Shaping a minibinder against the lipoprotein GldH

The surface our binder covers is a patch of beta strand and the loops around it, with aromatic rings set among polar and charged side chains. It belongs to GldH, a gliding motility lipoprotein from Saprospiraceae.

The target sequence, which may be a single domain: MIRAAFIAFTFLLTLSACDRGVLVSEKWKWKDQQWINGDKKSFVMEALDTTTVYQMDIQLSHEETYKYQNLYIKTLTKYPSGKEVSSVTSLELINEDGSWAGDKGEGGRKVDIPLQHRFTFPEVGSYTWSVEPFMRVDTVEGINSLKVVCRQVKE

Our 83-residue starting binder: EPKISEDAALKWKNSAANAPEGYPDLSDAPWFKETNRLLDEGKADEALALYKENLDKTPADSEKGKFMKQMYEQLKKLVKKAQ

Every structure and outcome here is computed, with no experiment behind it.

At the start, the binder's first helix lies against the target's K67 to N70 and W100. The loop after it runs past the target's Y72, F134 and R136, and the fourth helix meets the target's E92, E96 and D97. Changes are always to the binder, and each mutant is built from the best design so far and compared with it.

Where A19->V and L78->P are made, predicted affinity slips. The binder's loop keeps its backbone hydrogen bond from position 19 to the target's R136. In the fourth helix, proline gives up leucine's contact with the target's D97, and the binder's K77 loses its salt bridge to the target's E96. Proline may disturb the helix, though the two changes are not separated.

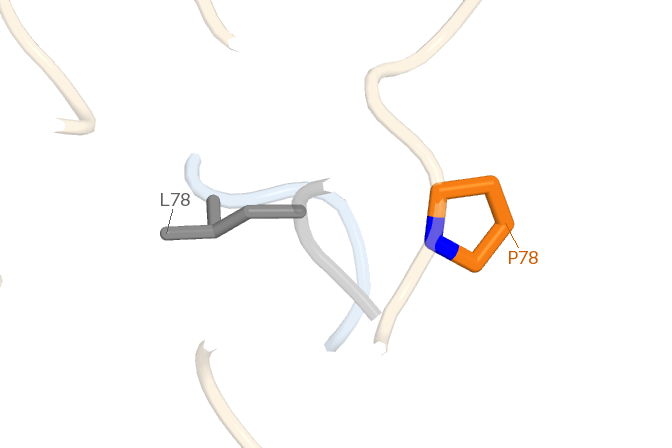
L78->P, with the old binder laid onto the new pose, in the close-up colours of gray for old side chains, orange for new and blue for target residues, none of which is near enough to draw here. Only one of the repeated predictions is pictured each time, with dashes for its possible hydrogen bonds; the discussion ignores those that don't recur across predictions.

Think of A19->G alone as neutral for predicted binding. Position 19 loses its hydrogen bond to the target's R136, and the binder's N18 lets go of that arginine too. The binder's P24 and D25 take it up instead, through a backbone hydrogen bond and a salt bridge. The trade looks even, and we keep the starting design.

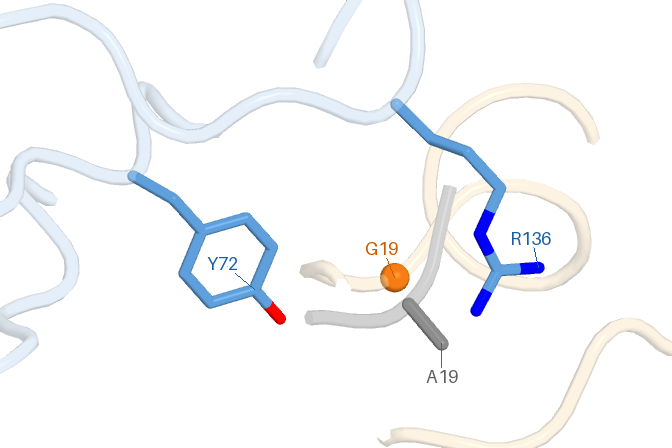
A19->G beside the target's Y72 and R136.

If W12->Q, S15->N and N18->Y are engineered in, the target is expected to find a far looser partner. The mutant cannot be placed reliably. The binder's W12 had rested on the target's Q69, its S15 had hydrogen-bonded to Q69 and N70, and its N18 had bridged Y68 and R136. Altering three neighbouring footholds may be too much, but we cannot single one out.

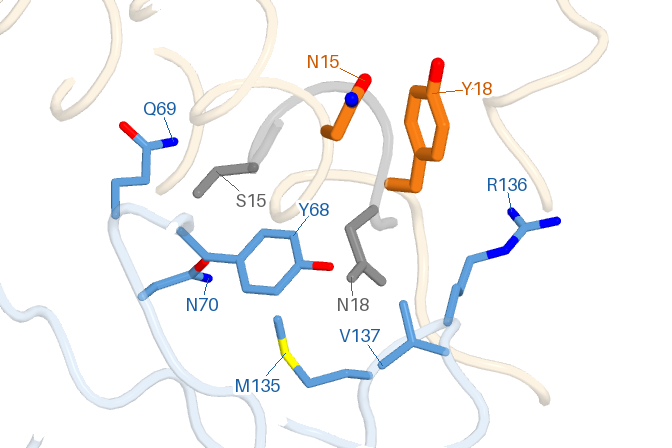
N18->Y and S15->N, with the target's Y68, Q69, N70 and R136.

In the mutant with F67->H, Q70->E and K81->Y, all in the fourth helix, the modelled hold is stronger. Phenylalanine only grazed the target's Y72, whereas histidine lies against it and hydrogen-bonds to it. Glutamate swaps a hydrogen bond to the target's E92 for bonds to Y72 and S90, despite sitting near E92's like charge. Tyrosine keeps contact with the target's E96 and D97 without lysine's salt bridge. Pairing up the target's hydroxyls plausibly outweighs the costs, and we carry all three changes forward.

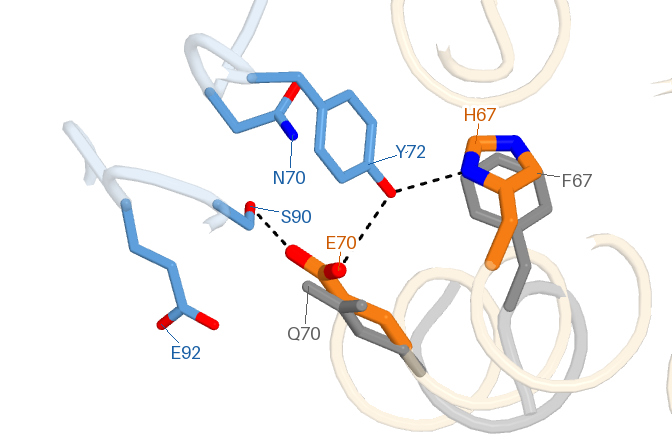
Q70->E and F67->H facing the target's N70, Y72, S90 and E92.

As for G22->R, the binder is predicted to bind worse. This loop glycine only brushed the target's R136, and arginine finds no lasting partner. The binder's Q74 also comes off the target's Q69. Perhaps the loop needs glycine's flexibility, or a positive charge is unwelcome near R136.

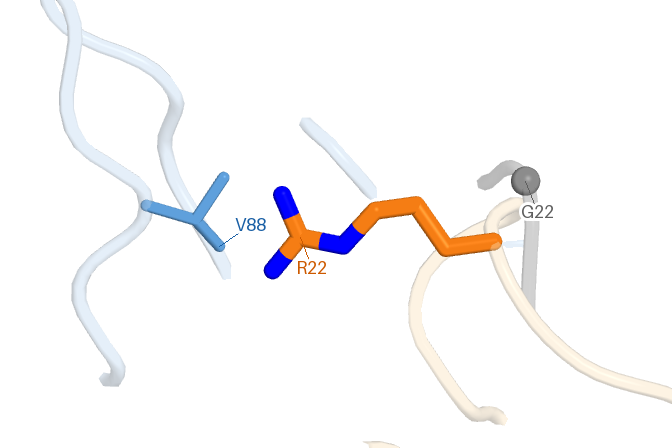
G22->R with the target's V88.

Where S15->A, G22->I and Y23->F are made, computed affinity falls sharply, and no dependable pose emerges. Alanine lacks the hydroxyl that serine offers around the target's Q69 and N70, while isoleucine restricts the loop where glycine was. The binder's Y23 had bonded to the target's R136 through its backbone, which phenylalanine could also do, so the first two changes are likelier suspects.

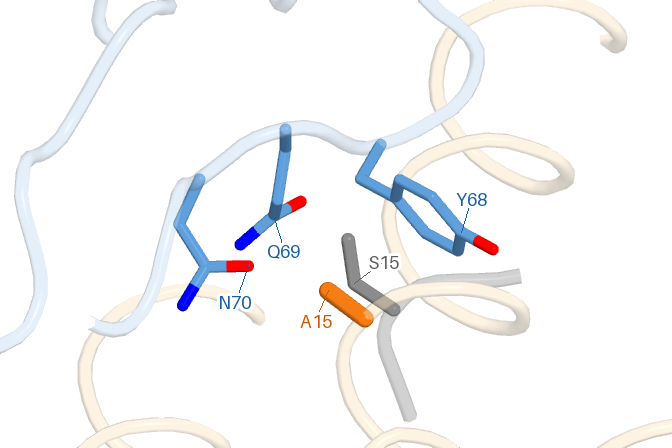
S15->A next to the target's Y68, Q69 and N70.

Think of Q74->N as an upgrade to predicted binding. In the fourth helix, glutamine leaned on the target's Q69 and hydrogen-bonded to E92. Asparagine, one carbon shorter, hydrogen-bonds to both, and the binder's P20 and L78 recover contacts with the target's R136 and D97. The shorter amide seems to fit this gap better, and it joins the best design so far.

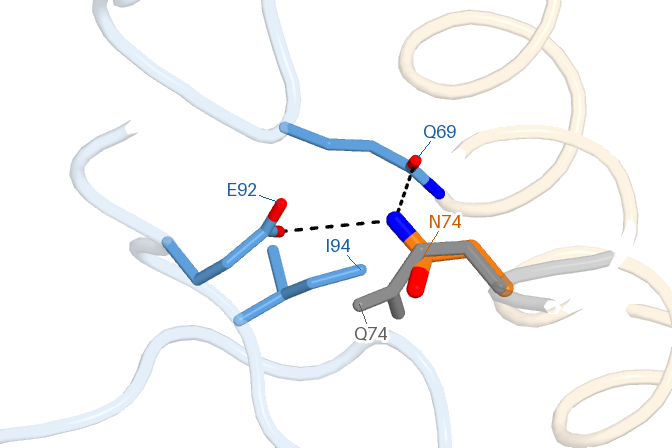
Q74->N among the target's Q69, E92 and I94.

If D25->R and H67->K go in, the target should, by prediction, find a looser partner. The loop aspartate had lain against the target's R136, and its replacement makes no stable contact, as we might expect between positive charges. Lysine still touches the target's Y72 but loses histidine's hydrogen bond. The binder's N18 also releases R136. Either change could be responsible.

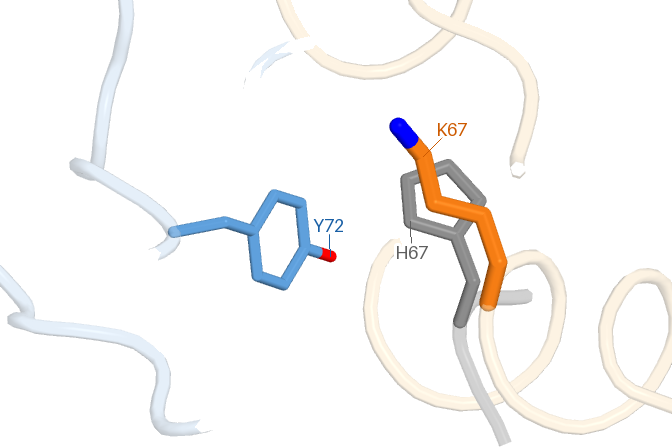
H67->K against the target's Y72.

In the N74->R mutant, the computed hold is weaker. Arginine touches the target's N70, hydrogen-bonds to S90 and forms a salt bridge with E92, which all sounds attractive. But asparagine's bond to the target's Q69 is gone, as is the contact between the binder's L78 and the target's D97. Fit seems to matter more here than charge pairing.

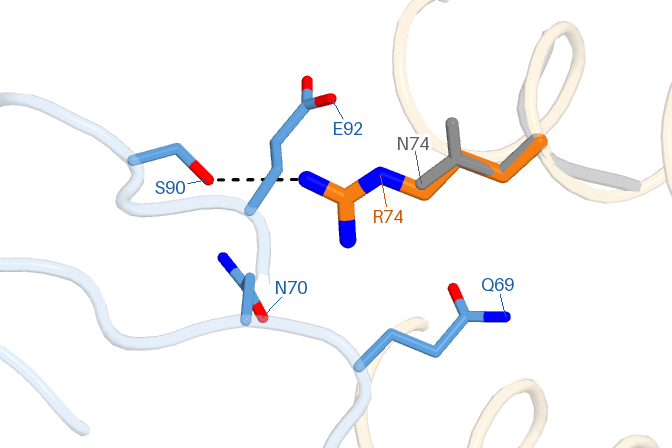
N74->R with the target's Q69, N70, S90 and E92.

As for Y23->F with P24->Q, the binder is expected to bind about as well as before. Phenylalanine keeps the loop's backbone bond to the target's R136, suggesting that tyrosine's hydroxyl is dispensable. Proline hardly reached R136, and glutamine stays clear of the target. We adopt neither change.

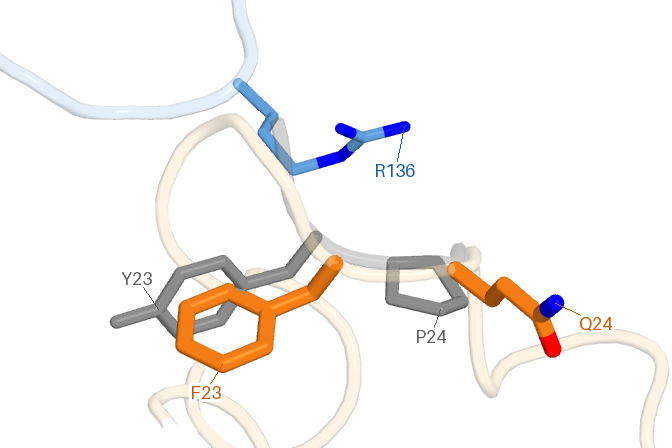
Y23->F and P24->Q near the target's R136.

Where K11->E and D25->E are made, predicted affinity drops steeply, and the binder has no trustworthy placement. In the first helix, lysine had lain across the target's Y68 and W100, and aromatic faces generally suit its long, positive side chain better than a carboxylate. That makes it a plausible culprit, although lengthening the acid beside the target's R136 may also contribute.

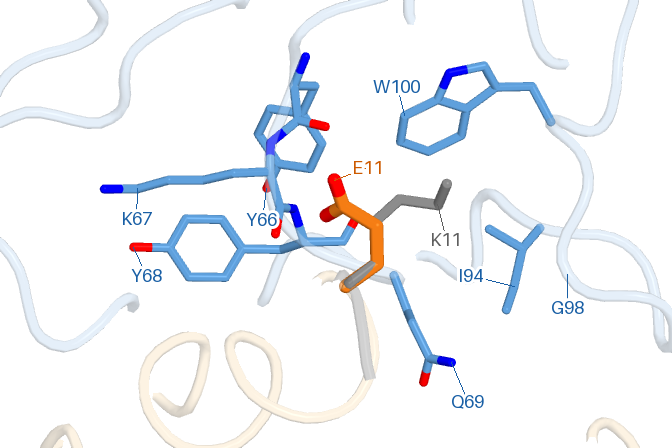
K11->E, with the mutant laid onto the earlier design's pose, by the target's Y68, G98 and W100.

Think of L78->R as a large downgrade to modelled binding. Leucine in the fourth helix rested on the target's D97. Arginine instead reaches I94, E96 and G98 and hydrogen-bonds to E96's backbone, with no salt bridge to either acid. Meanwhile the binder's N74 loses its bond to the target's Q69. The longer side chain may unseat the helix, but the contacts don't fully explain so large a loss.

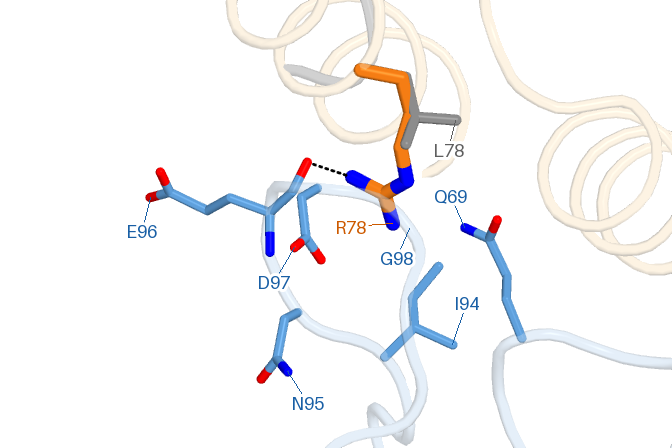
L78->R along the target's I94, E96, D97 and G98.

If N18->I and E70->D are introduced, the model gives the target a looser partner. Isoleucine touches the target's Y68, M135 and R136 but cannot make the loop asparagine's hydrogen bonds to Y68 and R136. Aspartate keeps the bond to the target's Y72 and loses the one to S90, probably for lack of reach. The bond from the binder's N74 to the target's Q69 goes as well.

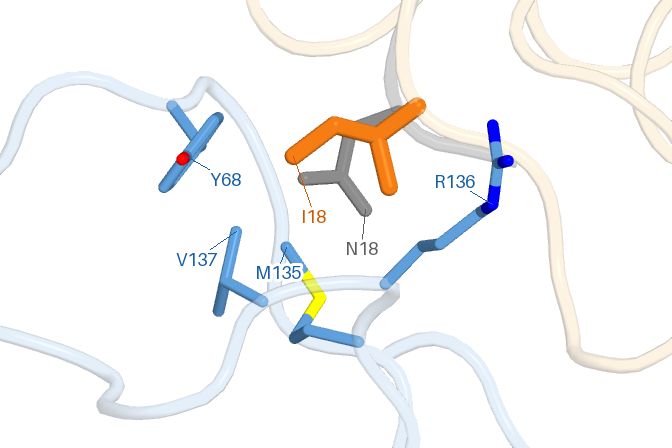
N18->I among the target's Y68, M135, R136 and V137.

In the next mutant, A19->G again, the predicted hold is stronger. By now alanine only skims the target's R136, and glycine bonds to it backbone to backbone. The binder's E21 does likewise with the target's F134, its D25 gains a salt bridge to R136, and its N18 switches from that arginine's backbone to its side chain. Glycine probably lets the loop settle closer. We keep it, and note that the same change was neutral before the fourth helix was altered.

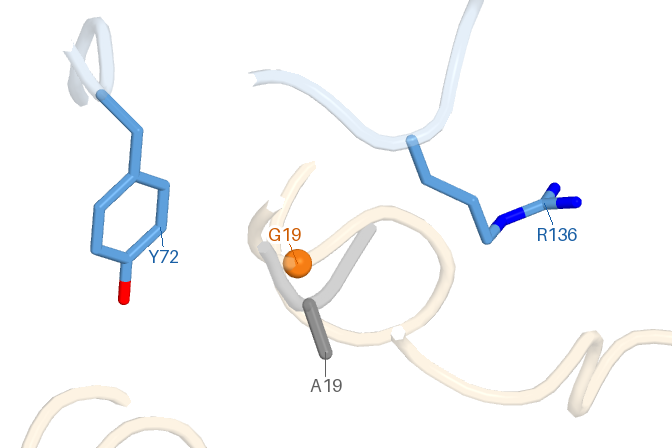
A19->G in the altered binder, with the target's Y72 and R136.

As for S15->R, P20->A and E70->D, the binder is computed to bind far worse. Arginine bonds to the target's Q69 and pairs with E92, but serine's bond to the Q69 backbone disappears. Alanine loses proline's contact with the target's F134, and aspartate bonds to neither Y72 nor S90. The binder's G19 also loses its backbone pairing with the target's R136. One new salt bridge apparently cannot make up for all this.

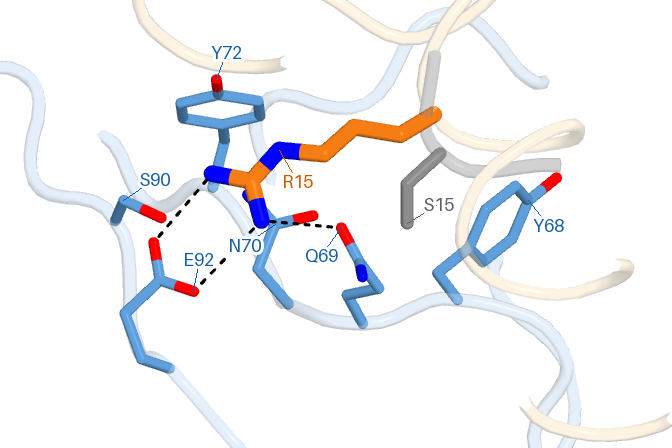
S15->R with the target's Q69, N70 and E92.

Where D45->K and M71->T are made, predicted affinity climbs. Position 45, in the third helix, stays away from the target before and after. In the fourth helix, methionine just grazed the target's Q69, and threonine makes no consistent contact. Elsewhere, the binder's Y23 gains a backbone bond and close contact with the target's R136, and its N74 nestles against Q69. The benefit looks indirect, and the contacts don't reveal its cause. Both changes are carried forward.

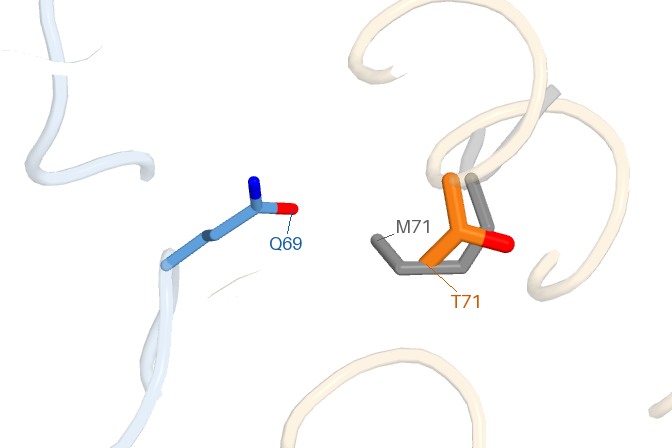
M71->T near the target's Q69.

Think of G19->V, E21->Y and K77->N as a downgrade to expected binding. Valine still bonds to the target's R136 and tyrosine still touches F134, but both of the loop's backbone-to-backbone pairings vanish, along with the salt bridge from the binder's D25 to R136. Asparagine touches the target's E96, as lysine did. The loop seems the likelier source of the loss.

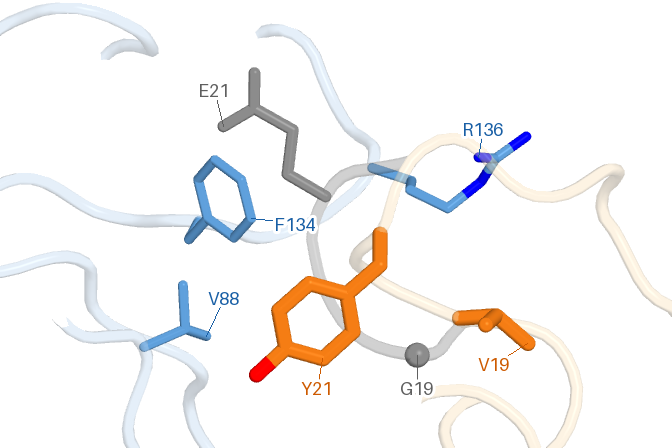
E21->Y and G19->V, with the old binder laid onto the new pose, beside the target's V88, F134 and R136.

The best design overall therefore carries A19->G, D45->K, F67->H, Q70->E, M71->T, Q74->N and K81->Y. It is predicted to bind far better than the start, with a confidently modelled interface.

Its sequence: EPKISEDAALKWKNSAANGPEGYPDLSDAPWFKETNRLLDEGKAKEALALYKENLDKTPADSEKGKHMKETYENLKKLVKYAQ

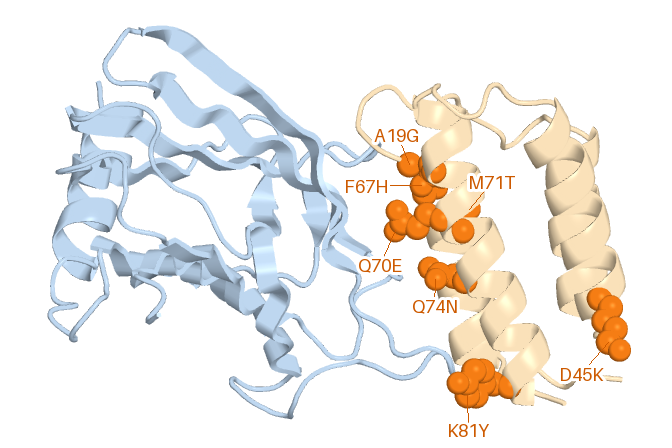
The final complex, with the target pale blue, the binder pale orange and the side chains that differ from the start as orange spheres.

So what does this target want? In the binder's first helix, the predictions favor K11 against the target's W100, W12 against Q69, N14 by K67 and Y68, and a small hydrogen-bonding S15 at Q69. Every mutant that replaces the binder's K11 or S15 fares far worse, though always with other changes present.

In the binder's loop, they favor a polar N18, glycines at 19 and 22, P20 against the target's Y72 and F134, and backbone pairing with F134 and R136. An aromatic residue at 23 and aspartate at 25 attend to that same arginine.

In the fourth helix, they favor polar side chains of matching length: H67 for the target's Y72, E70 for S90 and N74 for Q69. Leucine stays at 78, with K77 and Y81 beside the target's E96. The predictions argue against bulk at the loop glycines, proline in this helix, and arginine at 74 or 78, however inviting the target's nearby acids look.